# Editing a minibinder against a VTC domain-containing protein

The target, a VTC domain-containing protein from Actinomycetes: MTDLARFSPVTLDDLVAEAALLTRIDRKYVLGRAELDALLDDMDAATRVLEIDGAREFSYESVYFDTPDLLSFHMAAQPRRRRFKLRTRSYLDTGSAFLEIKTRGARGATVKEREAYDPDLTAELTDQARDEIAGVFQTIGVDSERAEELDATLVTRYRRATLLAPDGVGRATVDTDLTWLDTDGEGFSIPDLVIVETKSGSAPSLVDRTLWRHGIRPATVSKYATGLAAMHPELPHNRWARLLRGPFSPDNRIEEASCSAAA

The starting minibinder, 86 residues long: MTLKEAVKEGVELAKEYIEEQLEPVEEGGYEVYIYADKLKNPKGKIVPSLLVERFSKDKPPEAIQFDVEELSKEEILEKIEEFLKE

Here is the predicted structure of the unmutated complex.
């Protein structure tokens, strides 16, 4: 459990209003739990934390979709300038879900699409979703027929806290308790792993500056691609090799199985 | 990847409006992070930009930003090289 008690709360509405106007740069960081504790102790006292109904950490599940030949993964691993990621994301505390279509390089702009999705169908793509994805594929030069090949490939689970920097310029998400499962429900967790993502304008946020004071540098990490490469060592992995030898190494993993304990 | 290759790639990405963090480069005793993005310039206008951050053992991290439509990639590289000699 992440110790967030010393920070003042911020509401979701205020967080969205303050952050949406200024953020452009995304940085990702990989650290351990002890480094997270040290970071939080060193954070400016005016830092605020997202609180909804008294809770400051929230449970997420994402289901990633890819082709049988792992087109999304391979486009990220090369990397290609034009590439995509597809996932459903469940907010487990509220029971809501969304389909998220992330692309890069679509005709001069990054396209991010997010739409409400049936929380009972998050492990599959509806016909409507496939039609929408086929249209998105056209914008990045992927054969639209590949949308019919998409299946669930990897499940991730994690807890998230969201911090708002006191200058109102940037925000950070802190992801913990990360678990990766294949479609048979087998996989691993890495209990010591923390992924922090910051969003800021041209100037680094106070969160970035605190991370940098602690010697923590931005990393190239993707929950999907890095997790899949960790699970399947035969896949191309040079882009994530440092992470795979370090925080994602087998020595840090705990074998997991998604148990159907009872319905 | 060399600094020259990273700057060339970053400028091309920025001109295409592709957001990207390039692989870090070591140059002049610094670890160098390069981002292509649309960023606000000193006049407040959002323009296709290259952001360059430098890290070393003995100096605070610093950043410099370029409008890729105002400077050639050669001019940007020269300014980055000067930045990395400070």
């Amino acid at each position: 459990m992440t110790d967030l008690a010393r920070f003042s709360p911020v509401t979701l509405d205020d967080l969205v209003a303050e952050a949406a106007l200024l953020t452009r740069i995304d940085r990702k960081y990989v650290l351990g739990r002890a480094e997270l504790d040290a970071l939080l102790d060193d954070m400016d006292a005016a830092t605020r934390v997202l609180e909804i109904d008294g809770a400051r950490e929230f449970s997420y599940e994402s289901v990633y979709f890819d082709t049988p030949d792992l087109l999304s993964f391979h486009m990220a691993a090369q990397p290609r300038r034009r590439r995509f990621k597809l996932r459903t994301r469940s907010y487990l505390d509220t029971g809501s879900a969304f389909l998220e279509i992330k692309t890069r390089g679509a005709r001069g702009a990054t396209v991010k699409e997010r739409e409400a999705y049936d929380p009972d169908l998050t492990a599959e793509l509806t016909d409507q979703a496939r039609d929408e994805i086929a249209g998105v594929f056209q914008t990045i030069g992927v054969d639209s027929e590949r949308a019919e090949e998409l299946d669930a490939t990897l499940v991730t689970r994690y807890r998230r806290a969201t911090l708002l920097a006191p200058d109102g310029v940037g925000r950070a998400t802190v992801d913990t308790d990360l678990t990766w499962l294949d479609t048979d429900g087998e996989g691993f967790s890495i209990p010591d792993l923390v992924i922090v993502e910051t969003k800021s304008g041209s100037a680094p946020s106070l969160v970035d500056r605190t991370l940098w004071r602690h010697g923590i540098r931005p990393a190239t990490v993707s929950k999907y691609a890095t997790g899949l490469a960790a699970m399947h060592p035969e896949l191309p992995h040079n882009r994530w090799a440092r992470l795979l030898r370090g925080p994602f190494s087998p020595d840090n993993r705990i074998e997991e199985a998604s148990c159907s304990a009872a319905a | 990847m060399t600094l020259k290759e990273a700057v060339k790639e970053g400028v091309e990405l920025a001109k295409e409006y592709i957001e990207e963090q390039l692989e870090p480069v070591e140059e002049g005793g610094y670890e160098v992070y390069i981002y292509a993005d649309k960023l606000k310039n000193p006049k407040g206008k959002i323009v296709p930009s290259l952001l360059v951050e430098r890290f070393s053992k003995d100096k605070p991290p610093e950043a410099i930003q370029f409008d890729v439509e105002e400077l050639s990639k050669e001019e940007i590289l020269e300014k980055i090289e000067e930045f990395l000699k400070e």

The target site is rich in arginines, including R24, R27, R81, R83, R104, R107 and R217, while I25, W212, P204 and P218 offer nonpolar surface. The starting binder meets it with acidic residues from its first helix and the following loop, and with nonpolar and charged residues from its strands. All structures and binding outcomes here come from computer prediction rather than measurement.

## 1. E12Q, L51K and F55M

Here E12Q, L51K and F55M are examined together. Predicted binding is greatly diminished. Originally, binder E12 pairs with target R81, L51 rests on target I25, and F55 lies against target W212 and R217. The variant cannot be placed reliably. Lysine may suit a nonpolar contact among arginines poorly, but its effect is not isolated. The starting sequence remains the working design.

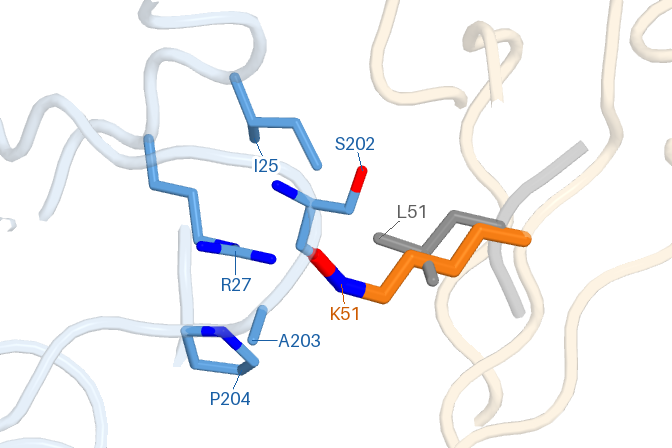
L51K near target I25 and R27, with the old side chain gray, the new one orange and target residues blue. Throughout, dashed lines are the polar contacts of just the one model drawn; a bond that most other predictions lack is treated as absent in the text.

## 2. E19Y and E20Y

From what the model says, E19Y and E20Y likely diminish binding. In the binder's loop, E19 forms a salt bridge with target R24, and E20 with target R83, R104 and R239. No dependable arrangement emerges for the variant, but neutral tyrosines cannot preserve these charge pairs, which may explain the loss. Both glutamates stay.

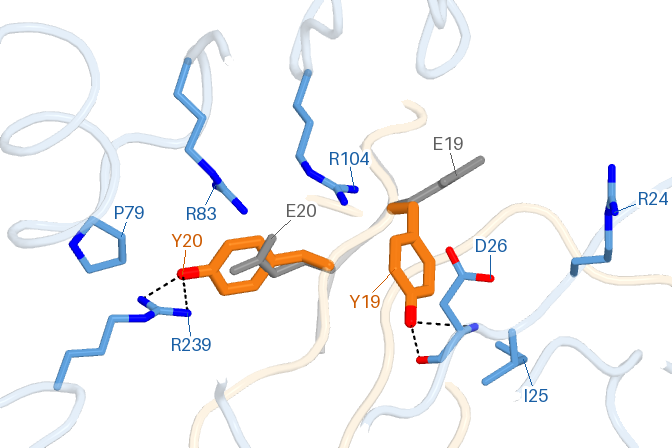
E19Y and E20Y near target R24, R83, R104 and R239.

## 3. L13E, E23D and F55Y

L13E, E23D and F55Y are predicted to make a far looser binder than the working design. Beforehand, binder L13 leans on target R81, E23 grazes target R239, and F55 covers target W212. The edits make two packing residues more polar, but the new binding geometry is too uncertain to establish a cause. None is kept.

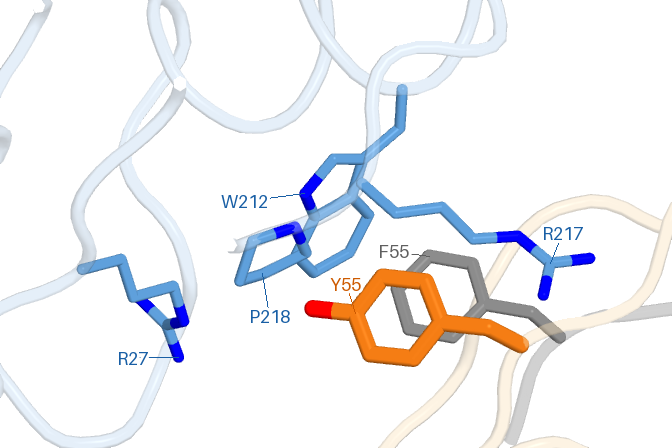
F55Y near target W212 and R217.

## 4. Q21M, K38P and E53D

In the variant with Q21M, K38P and E53D, predicted binding is stronger than in the working design. Binder loop residue Q21 only brushes target P218, whereas methionine settles against P218, A219 and T220, plausibly a better match for this uncharged stretch. Proline at binder position 38 gives up a backbone hydrogen bond to target R24, and the shorter D53 still reaches target R27 and W212.

Elsewhere, binder E62 gains a salt bridge to target R209 and A63 meets target P204, although salt bridges to target R24 and R104 are lost. No single edit can be credited, and all three enter the working design.

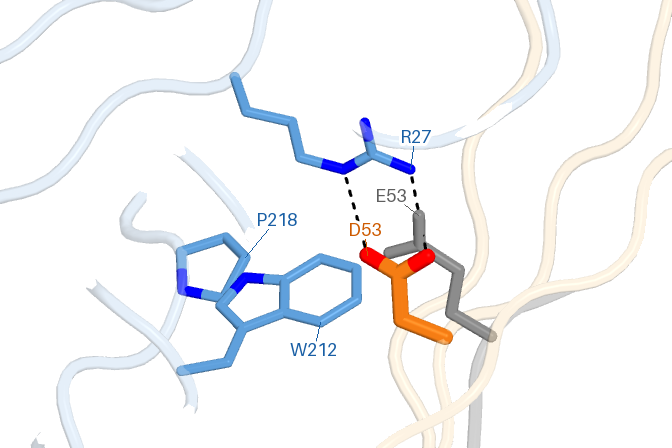
E53D near target R27 and W212.

## 5. E9Q

Given E9Q, the model expects improved binding. Binder E9, in the first helix, by now scarcely reaches target R81, and glutamine makes no lasting target contact. Binder E16 also loses its salt bridge to that arginine. The contacts do not explain the gain, but E9Q is carried forward.

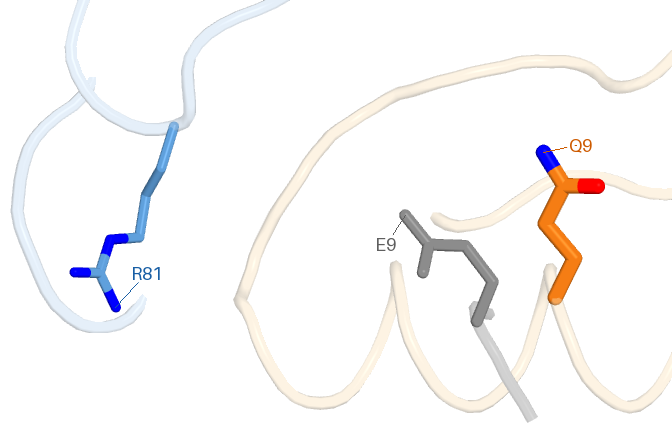
E9Q near target R81.

## 6. Y17G and M21Q

Here Y17G is examined with the reversion M21Q. Modelled binding is diminished. Binder loop residue Y17 lies against target R107 and G108, and M21 against target P218 through T220. Both replacements make only glancing contact. New contacts from binder L13 and E16 to target R81 apparently cannot compensate, and the working design stands.

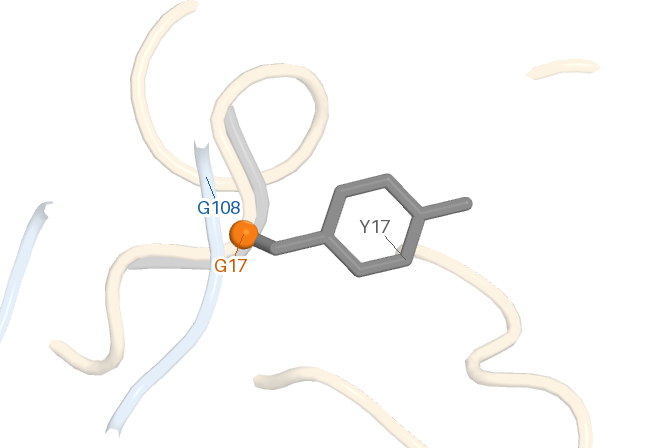
Y17G near target G108, with the old binder overlaid on the new pose.

## 7. F55I and E62A

According to the model, F55I and E62A likely enhance binding. On the binder's third strand, isoleucine keeps phenylalanine's contacts with target W212 and R217, suggesting that a ring is unnecessary there. On the fourth, E62A gives up the salt bridge to target R209, while neighboring P61 trades a backbone hydrogen bond to that arginine for packing. Binder K40 also comes to rest on target R24. Better packing may outweigh the lost polar contacts, though either edit could be responsible. Both are kept.

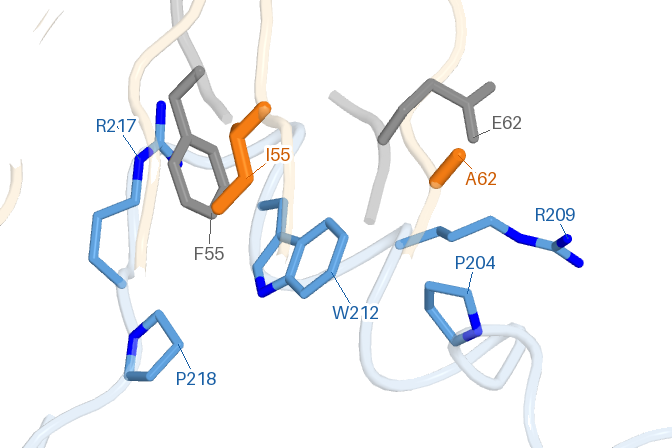
F55I and E62A near target P204, R209, W212 and R217.

## 8. Y17G

Y17G alone is expected to make a looser binder than the working design. The tyrosine fits against target R81, R107 and G108, whereas glycine merely skims R81. An aromatic ring offers arginines a broad surface, and glycine removes it while probably making the loop more flexible. Binder E69 gains a salt bridge to target R107, seemingly too little to offset this. Y17 stays.

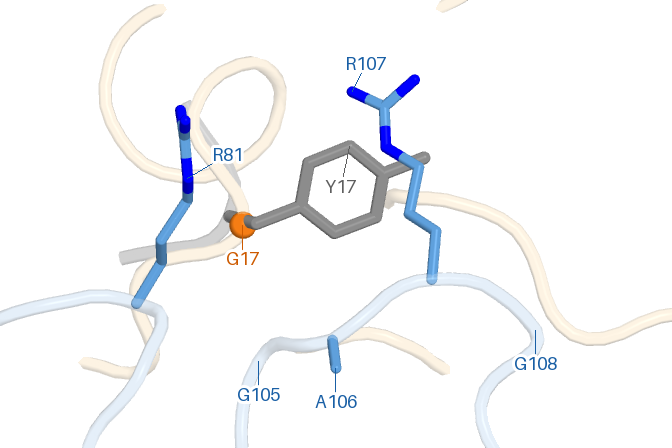
Y17G near target R81, R107 and G108.

## 9. Q9E, Y17G and I34M

In the variant with Q9E, Y17G and I34M, computed binding is weaker than in the working design. Binder positions 9 and 34 have no persistent target contact before or after, while position 17 loses its hold on target R81, R107 and G108. The missing tyrosine could suffice as an explanation, although undoing E9Q may contribute. The edits are dropped.

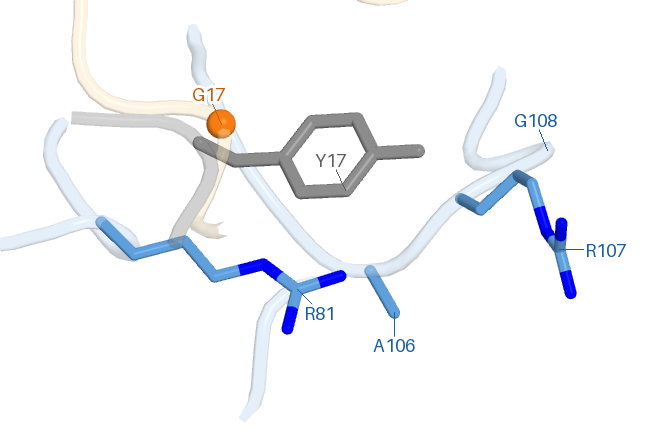
Y17G beside target R81, A106, R107 and G108.

## 10. D37N and A63Q

Given D37N and A63Q, the model expects diminished binding. On the binder's second strand, D37 pairs with target R104, but neutral asparagine only brushes target R24 and I25. Binder Q63 keeps the contact with target P204 and adds a hydrogen bond to the backbone of target S202. The lost charge is a plausible cause, and neither edit is retained.

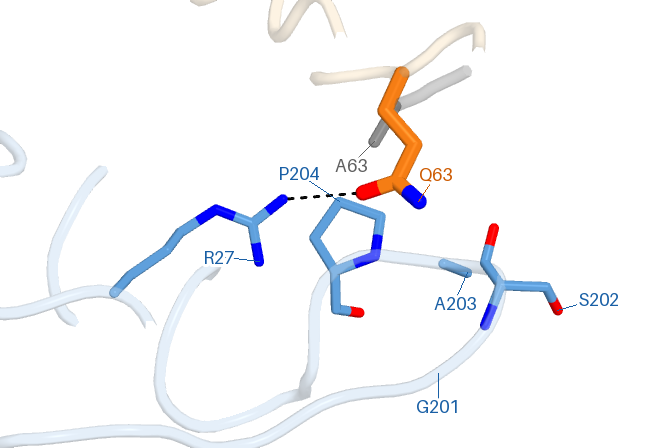
A63Q near target S202, A203 and P204.

## 11. D37N

Here D37N is examined alone. Predicted binding falls sharply. The salt bridge to target R104 disappears and the binder shifts: its Y17 leaves target R107 and G108, while its M21 and Y33 move onto target W212. Because asparagine is nearly the same size as aspartate, the charge appears to help hold the binder in position. D37 stays.

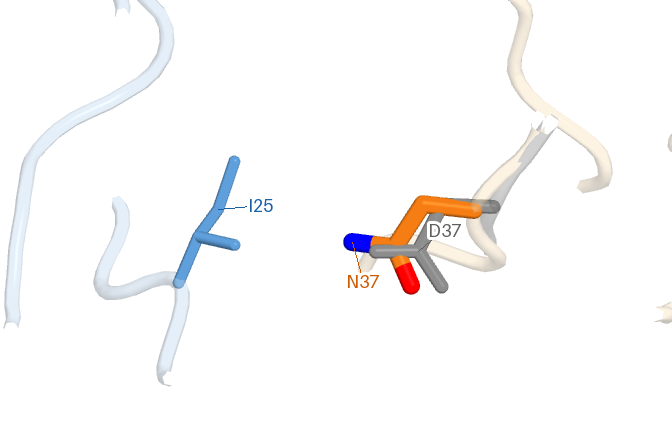
D37N near target I25, with the old binder overlaid on the new pose.

## 12. Y17G and Y33F

From what the model says, Y17G and Y33F likely weaken binding. Binder G17 makes a backbone hydrogen bond to target R83 but lacks the ring's packing. On the second strand, F33 meets target R217 and P218 as tyrosine does, so position 17 is the likelier cause. The working design is unchanged.

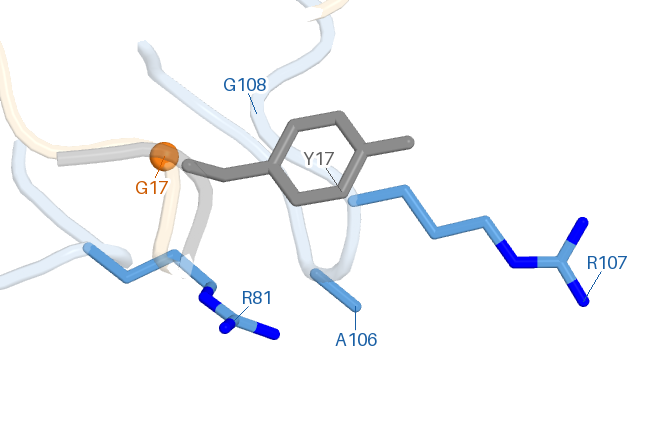
Y17G with target R81, R107 and G108.

## 13. Y33F and A63Q

Y33F and A63Q are predicted to make a much looser binder than the working design. Binder F33 retains target R217 and P218, while Q63 lies against target A203 and P204 and hydrogen-bonds to the S202 backbone. Elsewhere, binder I18 leaves target P79 and Y35 leaves target P218, but other contacts form. These exchanges do not clearly explain so large a loss. Neither edit is kept.

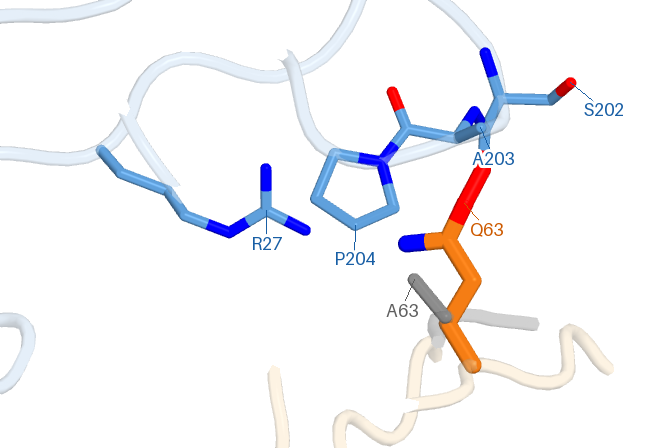
A63Q with target R27, S202, A203 and P204.

## 14. Y17G and A63Q

In the variant with Y17G and A63Q, modelled binding is weaker than in the working design. Binder Q63 again bonds to the backbone of target S202, but G17 only grazes target G108 and A109. The binder shifts, and its E19 loses salt bridges to target R83 and R104. The disturbed loop probably costs more than the hydrogen bond returns, and both edits are discarded.

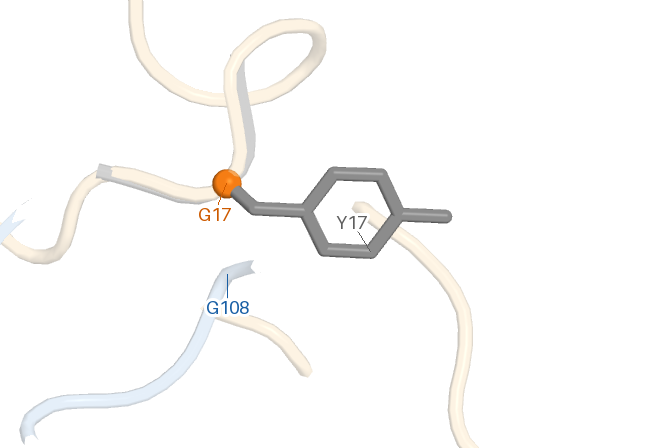
Y17G beside target G108, with the old binder superimposed on the new pose.

## What the predictions favor

The best design overall carries E9Q, Q21M, K38P, E53D, F55I and E62A: MTLKEAVKQGVELAKEYIEEMLEPVEEGGYEVYIYADPLKNPKGKIVPSLLVDRISKDKPPAAIQFDVEELSKEEILEKIEEFLKE

It is predicted to bind far better than the starting design, and its interface is modelled with confidence.

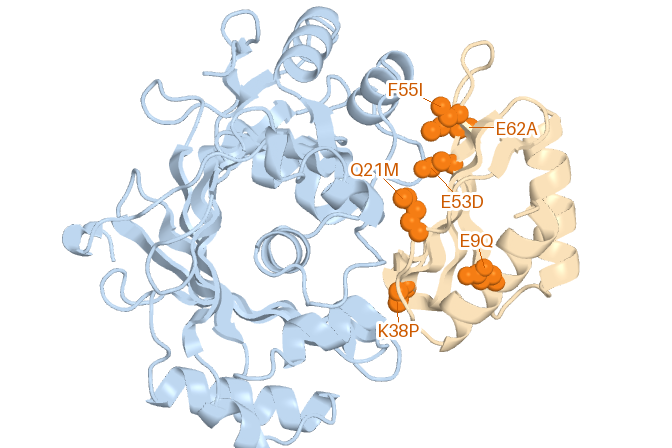
The final complex, with the target pale blue, the binder pale orange and side chains that differ from the start as orange spheres.

The predictions favor acidic side chains placed against particular arginines. The clearest case is binder D37 with target R104. Binder E19 and E20 engage target R83, R104 and R239, and binder D53 engages target R27. Negative charge is not favored everywhere, since glutamine outperforms glutamate at binder position 9, and E62 is dispensable alongside F55I.

They also favor close packing, especially from the binder's Y17 ring against target R81, R107 and G108. With support only from combined edits, methionine suits binder position 21 beside target P218, and isoleucine suits position 55 beside target W212. Binder Y33, L51 and A63 supply further contacts with target R217, I25 and P204, respectively.

The clearest edits to avoid are Y17G and D37N, each unfavorable alone. Replacing binder E19 and E20 with tyrosines also fares poorly, as does every combination containing L51K, Y33F or A63Q, although these are never tested singly. An added hydrogen bond, such as the one from Q63, does not ensure better predicted binding.